The target is a DUF6916 domain-containing protein from Pseudomonas.

Target sequence: MTIESLLPLVGSCFVSQTSHGSMPLYLYSVEALDRRGLPEHFAAPLSLIFSGSTQQMMSQDNYLLEHAEIGSLKLFLVPVVAPGTAPRDSAHYYQALLS

Starting antibody Fv, with its heavy (HC) and light (LC) chains each numbered sequentially: VH: EVKLVESGGGLGQPGGSLRLSCATSGFDIKEYMMNWARQPPGKALEWLGFIRVSVAGDTTEYSASVKGRFTISRDNSQGILYLQMNTLRAEDSATYYCARQNRAILEYWGQGTSVTVSS VL: DVLMTQTPLSLPVSLGDQASISCRFSQSSSSPILQFAFEWYLQKSGQSPKLLIYKVSDRASGVPDRFSGSGSGTDFTLKISRVEAEDLGVYYCFQHLYKLGTFGGGTKLEIK

Backbone model:
């Protein structure tokens, strides 16, 4: 998946299936990361930040996500500190890296 | 605290232009998706479009009814959302609302500004 | 190409009645995502819309428990157990799936 294909999905809902039920995640941002330390022939990784619920925290794990446009995809989600540009609403944030 | 106030409505002519403003306070406009909707007199609400959060590049999406004629923009430093309405039509006569979106929810709405396009 | 069909368009009631309002989504999407991008709004006469219910059944802050939302798939319902004068107005369902928002046609709750 490319950054050009992901940017139009910002603000849309991805549904994660968990042992505690379905949980919505909203794509907050997509960013190409610095290639620091990577060989020249490797593509720069993409950082996806998702906004989740204020009530339930998802642990670091692989999740199957469903989206209305792109269907199902499997992402490794890592809890992260809310981005500095994010609303102050106590939501939990998660990062996925794509290469 | 959170406040949205639309202005700039009035009488327009077919084929003409108007620019609506939505002054915001109590939050940082760049952190939220911002929406426009309208309601013709006596009719249902109609969603018009939104502008994405600034970290997503302020990209916009529009309903088919206004795409190509209306443009959403904002001034993050002044906290003002804009709707530029070009090529006005009589069917654009409505009360126009701005709304702040958090995730999927339009949680705060302005009071609306009225636009009348003479036929 | 998603259609939101809201029924009835007009719902006359007496105060204290139960009320039920339906919203049906077109069959082209049965995705579980609909429930996380589906809301009910109330617009009272002369006012802007206000959020009433989100995620199908979650009440917004300050919304009394006489309001309840339910539904799954493509069919969603808003119920009011005992209508009060402050509940009169036009109810709209709304969904925000991907990059398009769609309101239902509205249901006017009014006195018989």

All structures and effects described here come from computation, and none has been measured experimentally.

The first variant, HC R52L/R103D with LC I33K, is expected to reduce affinity sharply relative to the starting design. In that design, HC R52 hydrogen bonds to the backbone of target P8 and V10, while HC R103 lies against target Y26, hydrogen bonds to S51 and forms a salt bridge with D89. LC I33 rests on a target patch that includes C13, V15 and A68. Leucine cannot make arginine's side-chain hydrogen bonds, and lysine brings charge to a partly nonpolar surface, but the variant has no reliable modelled pose to show which matters.

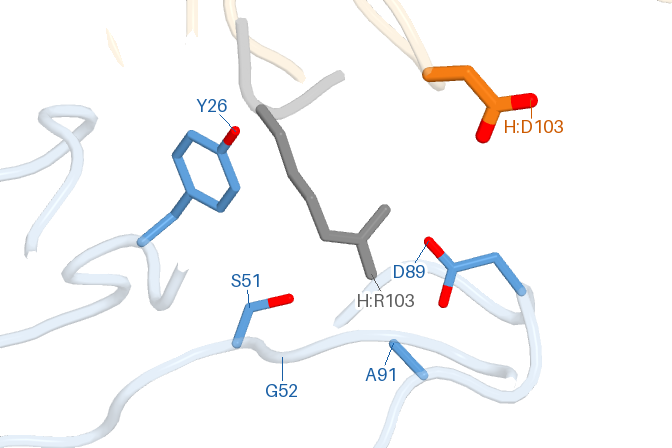
HC R103D is overlaid on the earlier pose near target Y26, S51 and D89, with the old side chain gray, the new one orange and target residues blue. Each close-up shows one of several predicted models, with close polar atoms joined by dashes; a bond that most other predictions lack is treated as absent in the text.

Combining HC V55I/R103E with LC Y98R is also expected to reduce affinity greatly. Beforehand, HC V55 touches target Y28 and T85, and LC Y98 lies against target L9, H67 and E69. The mutations add bulk, reverse one charge and introduce another. The resulting complex is too uncertain to read, so none can be blamed individually.

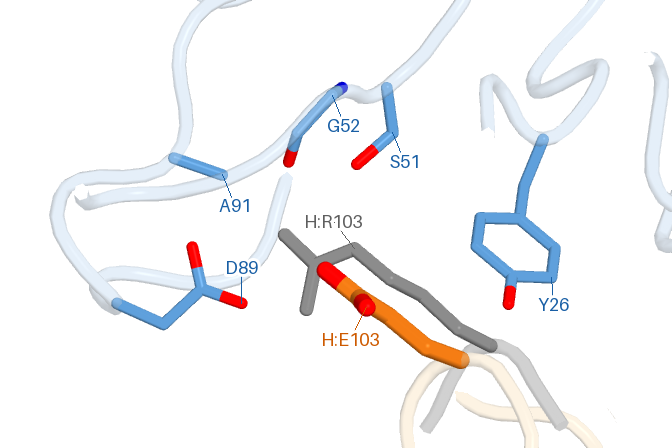
HC R103E is superimposed on the earlier pose beside target Y26, S51 and D89.

A large reduction in affinity is predicted for HC Y32H with LC I33L/F36Y. In the starting design, HC Y32 meets target P87, and LC F36 covers target V15, S22 and P24, next to the patch under LC I33. The mutations are fairly conservative, yet together they leave no dependable binding pose, and the old contacts do not reveal why.

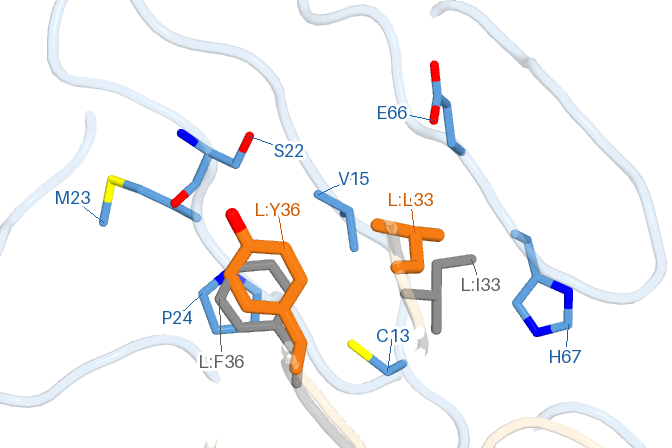
LC I33L/F36Y is overlaid on the earlier pose with target C13, V15, S22 and P24.

LC Y98H alone is expected to leave affinity about the same. The smaller histidine gives up tyrosine's packing against target L9, H67 and E69, and only grazes A68 and E69. This suggests that the tyrosine contributes little, despite its place in the interface. The starting design remains the current lead.

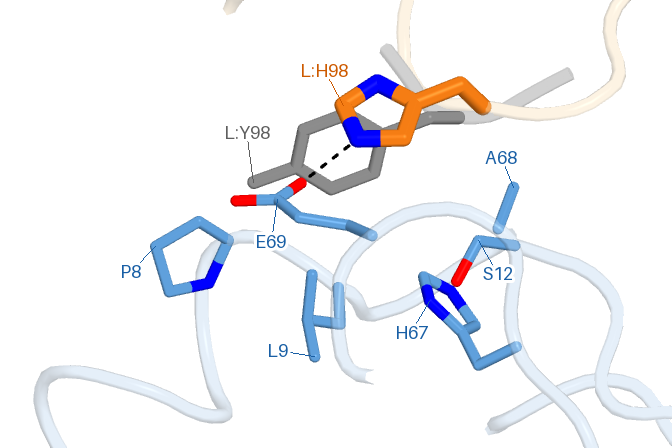
LC Y98H is shown with target L9, H67, A68 and E69.

On its own, HC R103K is expected to reduce affinity substantially, and the antibody can no longer be placed with confidence. Lysine keeps the positive charge but lacks the flat guanidinium group, which can lie against a ring while donating hydrogen bonds. Positive charge alone therefore seems insufficient for this CDR-H3 position among target Y26, S51 and D89.

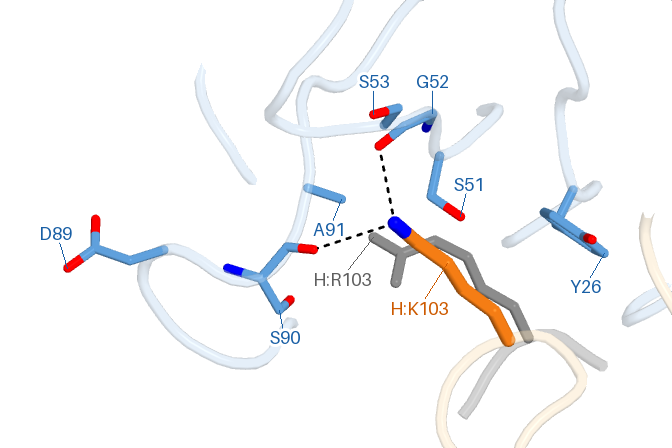
HC R103K appears among target Y26, S51, G52 and D89.

HC E31I/R52Y together with LC P32I is predicted to reduce affinity severely. Originally, HC E31 contacts target T85 and P87, while LC P32 only brushes target V15. Tyrosine is unlikely to reproduce the hydrogen bonds from HC R52 to the target backbone at P8 and V10. That is a plausible cause, though unproven with simultaneous mutations and no trustworthy pose.

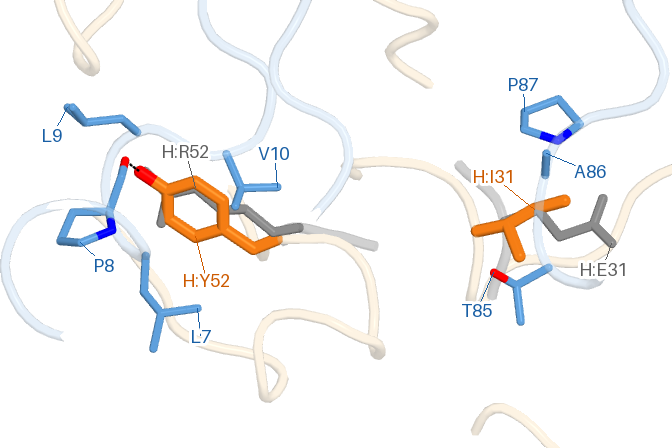
HC E31I/R52Y is shown with target P8, V10, T85 and P87.

With LC L97Q/Y98R, affinity is again expected to fall steeply, and the binding geometry is unresolved. LC L97 makes only glancing contact with target S12 and A68, and histidine has already been tolerated at LC 98, so lost packing explains little. LC Y98R has now appeared in two much poorer variants, which casts suspicion on it without isolating it.

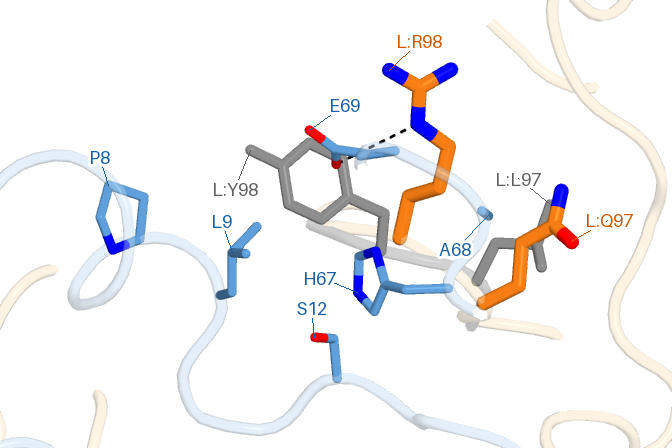
LC L97Q/Y98R is drawn beside target L9, S12, H67, A68 and E69.

The single mutation HC N102F is expected to enhance affinity. The asparagine in CDR-H3 hydrogen bonds to target D89, whereas phenylalanine settles against S90 and A91 in the same target loop. The salt bridge from HC R103 to target D89 also disappears. Covering this loop with a nonpolar ring appears to be worth more than those polar interactions, perhaps because water competes for them. This variant becomes the current lead.

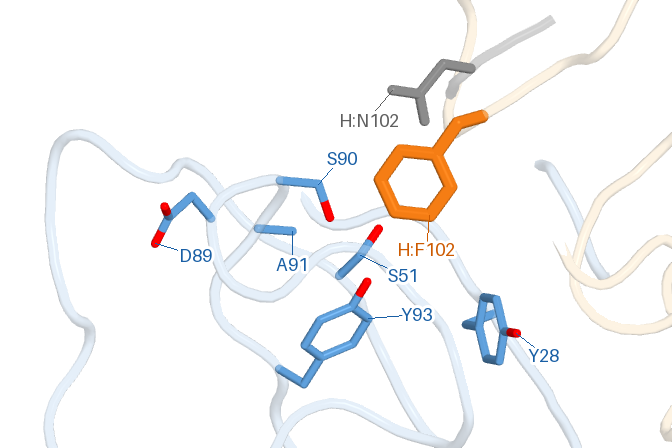
HC N102F is shown near target Y28, D89, S90 and A91.

Adding HC A56G/Q101F/F102W to the current lead is predicted to reduce affinity greatly. In the lead, HC A56 touches target V10, HC Q101 has no consistent target contact, and HC F102 sits on target S90 and A91. Adjacent, enlarged aromatic side chains may crowd or reshape CDR-H3, but there is no credible pose to confirm it.

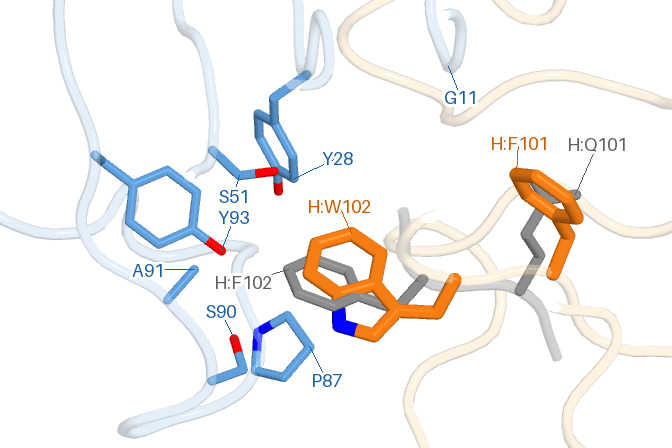
HC Q101F/F102W appears with target Y28, P87, S90 and A91.

HC R103L by itself is expected to reduce affinity by a wide margin. In the current lead, the arginine packs against target Y26 and G52 and hydrogen bonds to the G52 backbone. Leucine offers only nonpolar surface, and the modelled complex becomes unreliable. Together with the lysine result, this suggests that the site needs a polar group of suitable geometry.

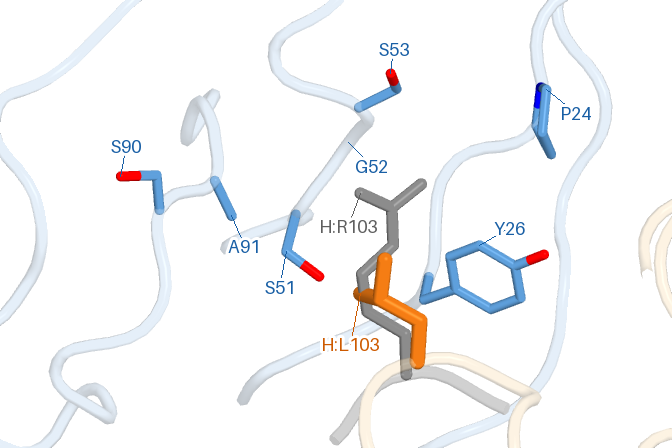
HC R103L is drawn next to target Y26, S51 and G52.

For HC A56R with LC S31P, the expectation is a large reduction in affinity. The small HC A56 fits against target V10, where arginine may lack room. LC S31 makes no stable contact with the target, but proline could distort the CDR-L1 loop that carries LC I33 and F36. Without a well-defined complex, both explanations remain open.

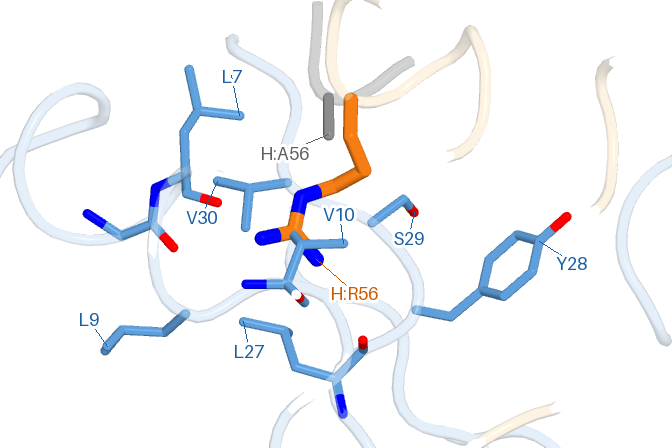
HC A56R is superimposed on the earlier pose near target L7, V10, Y28 and V30.

HC E31S/R103E is expected to enhance affinity greatly. In the current lead, HC E31 makes a backbone hydrogen bond to target Y28; serine instead bonds to the backbone of target T85 and packs against P87. Glutamate at HC 103 keeps the contact with target Y26 and hydrogen bonds to S51 in place of G52. Nearby, HC Y32 gains hydrogen bonds to target D89 and the R88 backbone, and HC V53 reaches target Y28.

The smaller serine may let CDR-H1 fit the target loop more closely, although neither mutation is tested alone. HC R103E also belonged to an early, much poorer variant, so either its partners caused that loss or its value depends on neighbours such as HC F102. Both mutations are carried forward in the current lead.

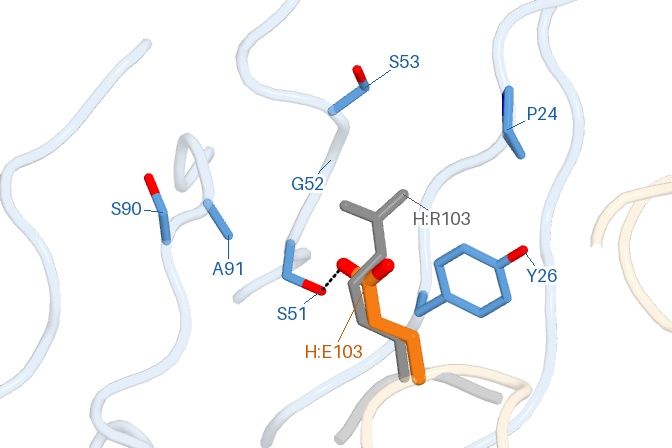
HC R103E is shown with target Y26, S51 and G52.

A steep reduction in affinity is expected from HC S31E/F102L/E103R. Glutamate at HC 31 touches target T85 and A86 but loses serine's hydrogen bond, and leucine at HC 102 keeps the contact with target P87 but not D89. The recent gains at HC Y32 and V53 vanish. HC R103 recovers its salt bridge to target D89, which evidently does not compensate for the other changes.

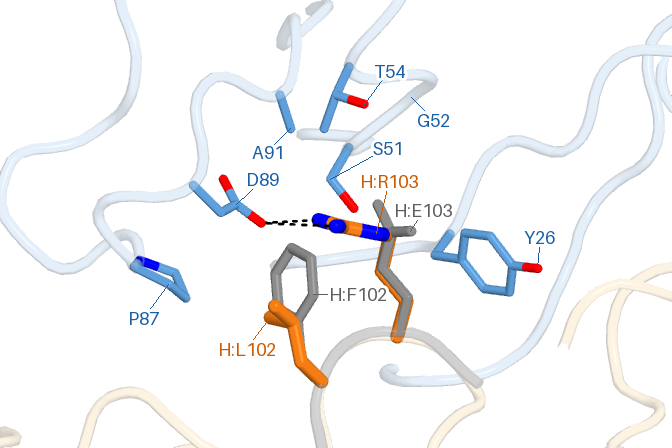
HC F102L/E103R appears among target Y26, S51, P87 and D89.

HC A56G combined with LC F36Y/Y98N is expected to enhance affinity. Glycine at HC 56 gives up target V10 and only skims L7 and V30, while LC N98 has no persistent target contact. LC Y36 retains phenylalanine's packing on target C13, V15 and P24 and its backbone hydrogen bond to Y26, but not the contact with S22.

The mutated sites thus do not explain the gain, which may come from a shift in CDR-H1. There, HC D28 now packs against and hydrogen bonds to target T85, and HC S31 adds a backbone hydrogen bond to target Y28. In exchange, HC S31 leaves target P87, and HC Y32 loses its bonds to target R88 and D89. The whole set passes into the current lead.

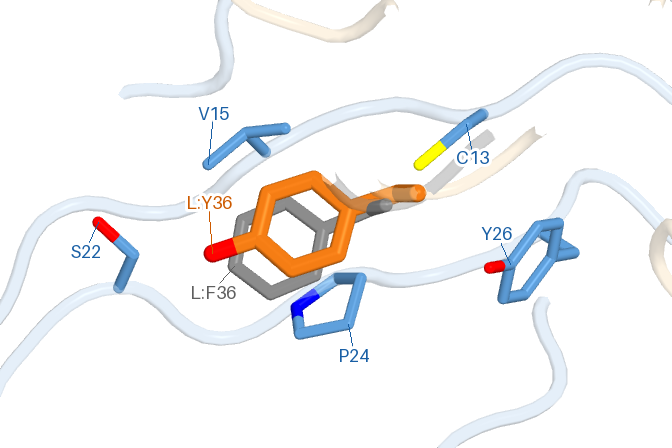
LC F36Y is drawn against target C13, V15, S22, P24 and Y26.

Pairing HC E103R with LC K99E is predicted to reduce affinity drastically, with no convincing pose remaining. The variant replaces the glutamate that bonds to target S51. It also puts a negative charge where LC K99 lightly touches target P8 and E69, so repulsion from E69 is possible. Either charge reversal could be responsible.

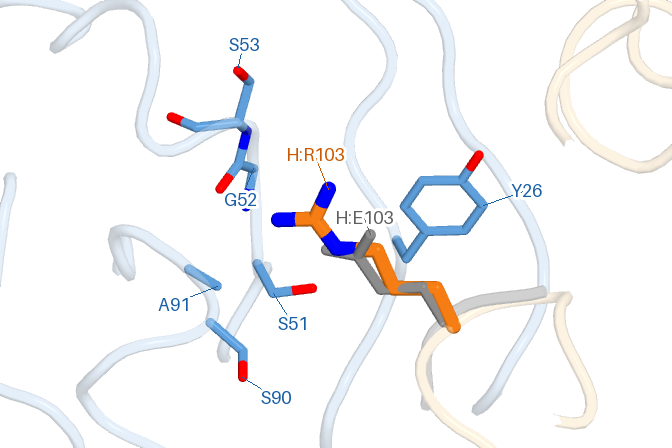
HC E103R is overlaid on the earlier pose beside target Y26, S51 and G52.

LC Y36I/K99N is expected to reduce affinity. Isoleucine still meets target V15 and P24, but the C13 contact and the backbone hydrogen bond to Y26 are gone. LC N99 gains a hydrogen bond to the backbone of target P8, and HC A104 gains packing on target Y26, without making up the difference. The contacts suggest that a broad ring spans this strand surface better than a short, branched side chain.

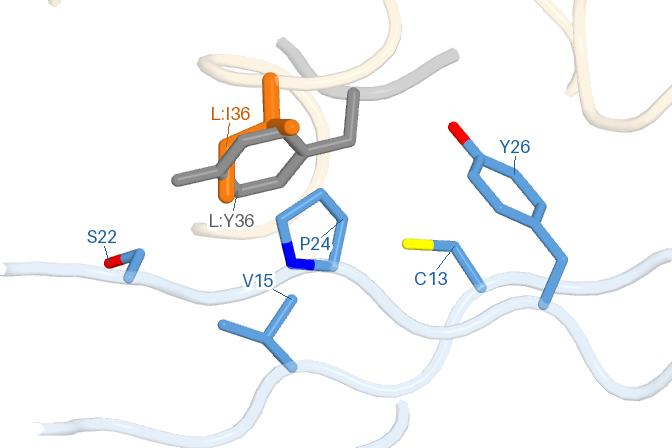
LC Y36I is shown with target C13, V15, P24 and Y26.

The best design overall carries HC E31S/A56G/N102F/R103E and LC F36Y/Y98N. Its interface is modelled with confidence, and its mutations are expected to enhance affinity greatly over the start.

Final sequence: VH: EVKLVESGGGLGQPGGSLRLSCATSGFDIKSYMMNWARQPPGKALEWLGFIRVSVGGDTTEYSASVKGRFTISRDNSQGILYLQMNTLRAEDSATYYCARQFEAILEYWGQGTSVTVSS VL: DVLMTQTPLSLPVSLGDQASISCRFSQSSSSPILQYAFEWYLQKSGQSPKLLIYKVSDRASGVPDRFSGSGSGTDFTLKISRVEAEDLGVYYCFQHLNKLGTFGGGTKLEIK

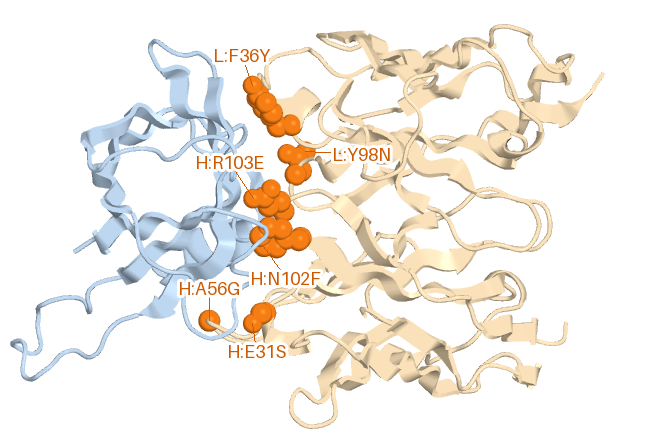
The whole final complex shows the target in pale blue and the binder in pale orange, with side chains that differ from the start as orange spheres.

Against this target, the predictions favor a binder that engages target Y26, Y28 and the loop from T85 to A91. The clearest evidence is in CDR-H3. Phenylalanine is favored at HC 102, where it ultimately covers target Y28, P87, S90 and A91. HC 103 appears to need a side chain that both lies against target Y26 and hydrogen bonds nearby. Glutamate there does best in company with a small, polar serine at HC 31, which joins HC D28 in bonding to target T85.

On evidence from combined mutations only, the predictions also favor arginine at HC 52 for the target backbone at P8 and V10, and isoleucine at LC 33 plus an aromatic ring at LC 36 for the surface around target C13 and V15. A small residue seems to suit HC 56, while LC 98 can give up its packing. The predictions argue against lysine or leucine at HC 103 and against preserving the salt bridge to target D89 at the expense of other contacts. More tentatively, they disfavor arginine at HC 56 or LC 98 and extra aromatic bulk across HC 101 and 102.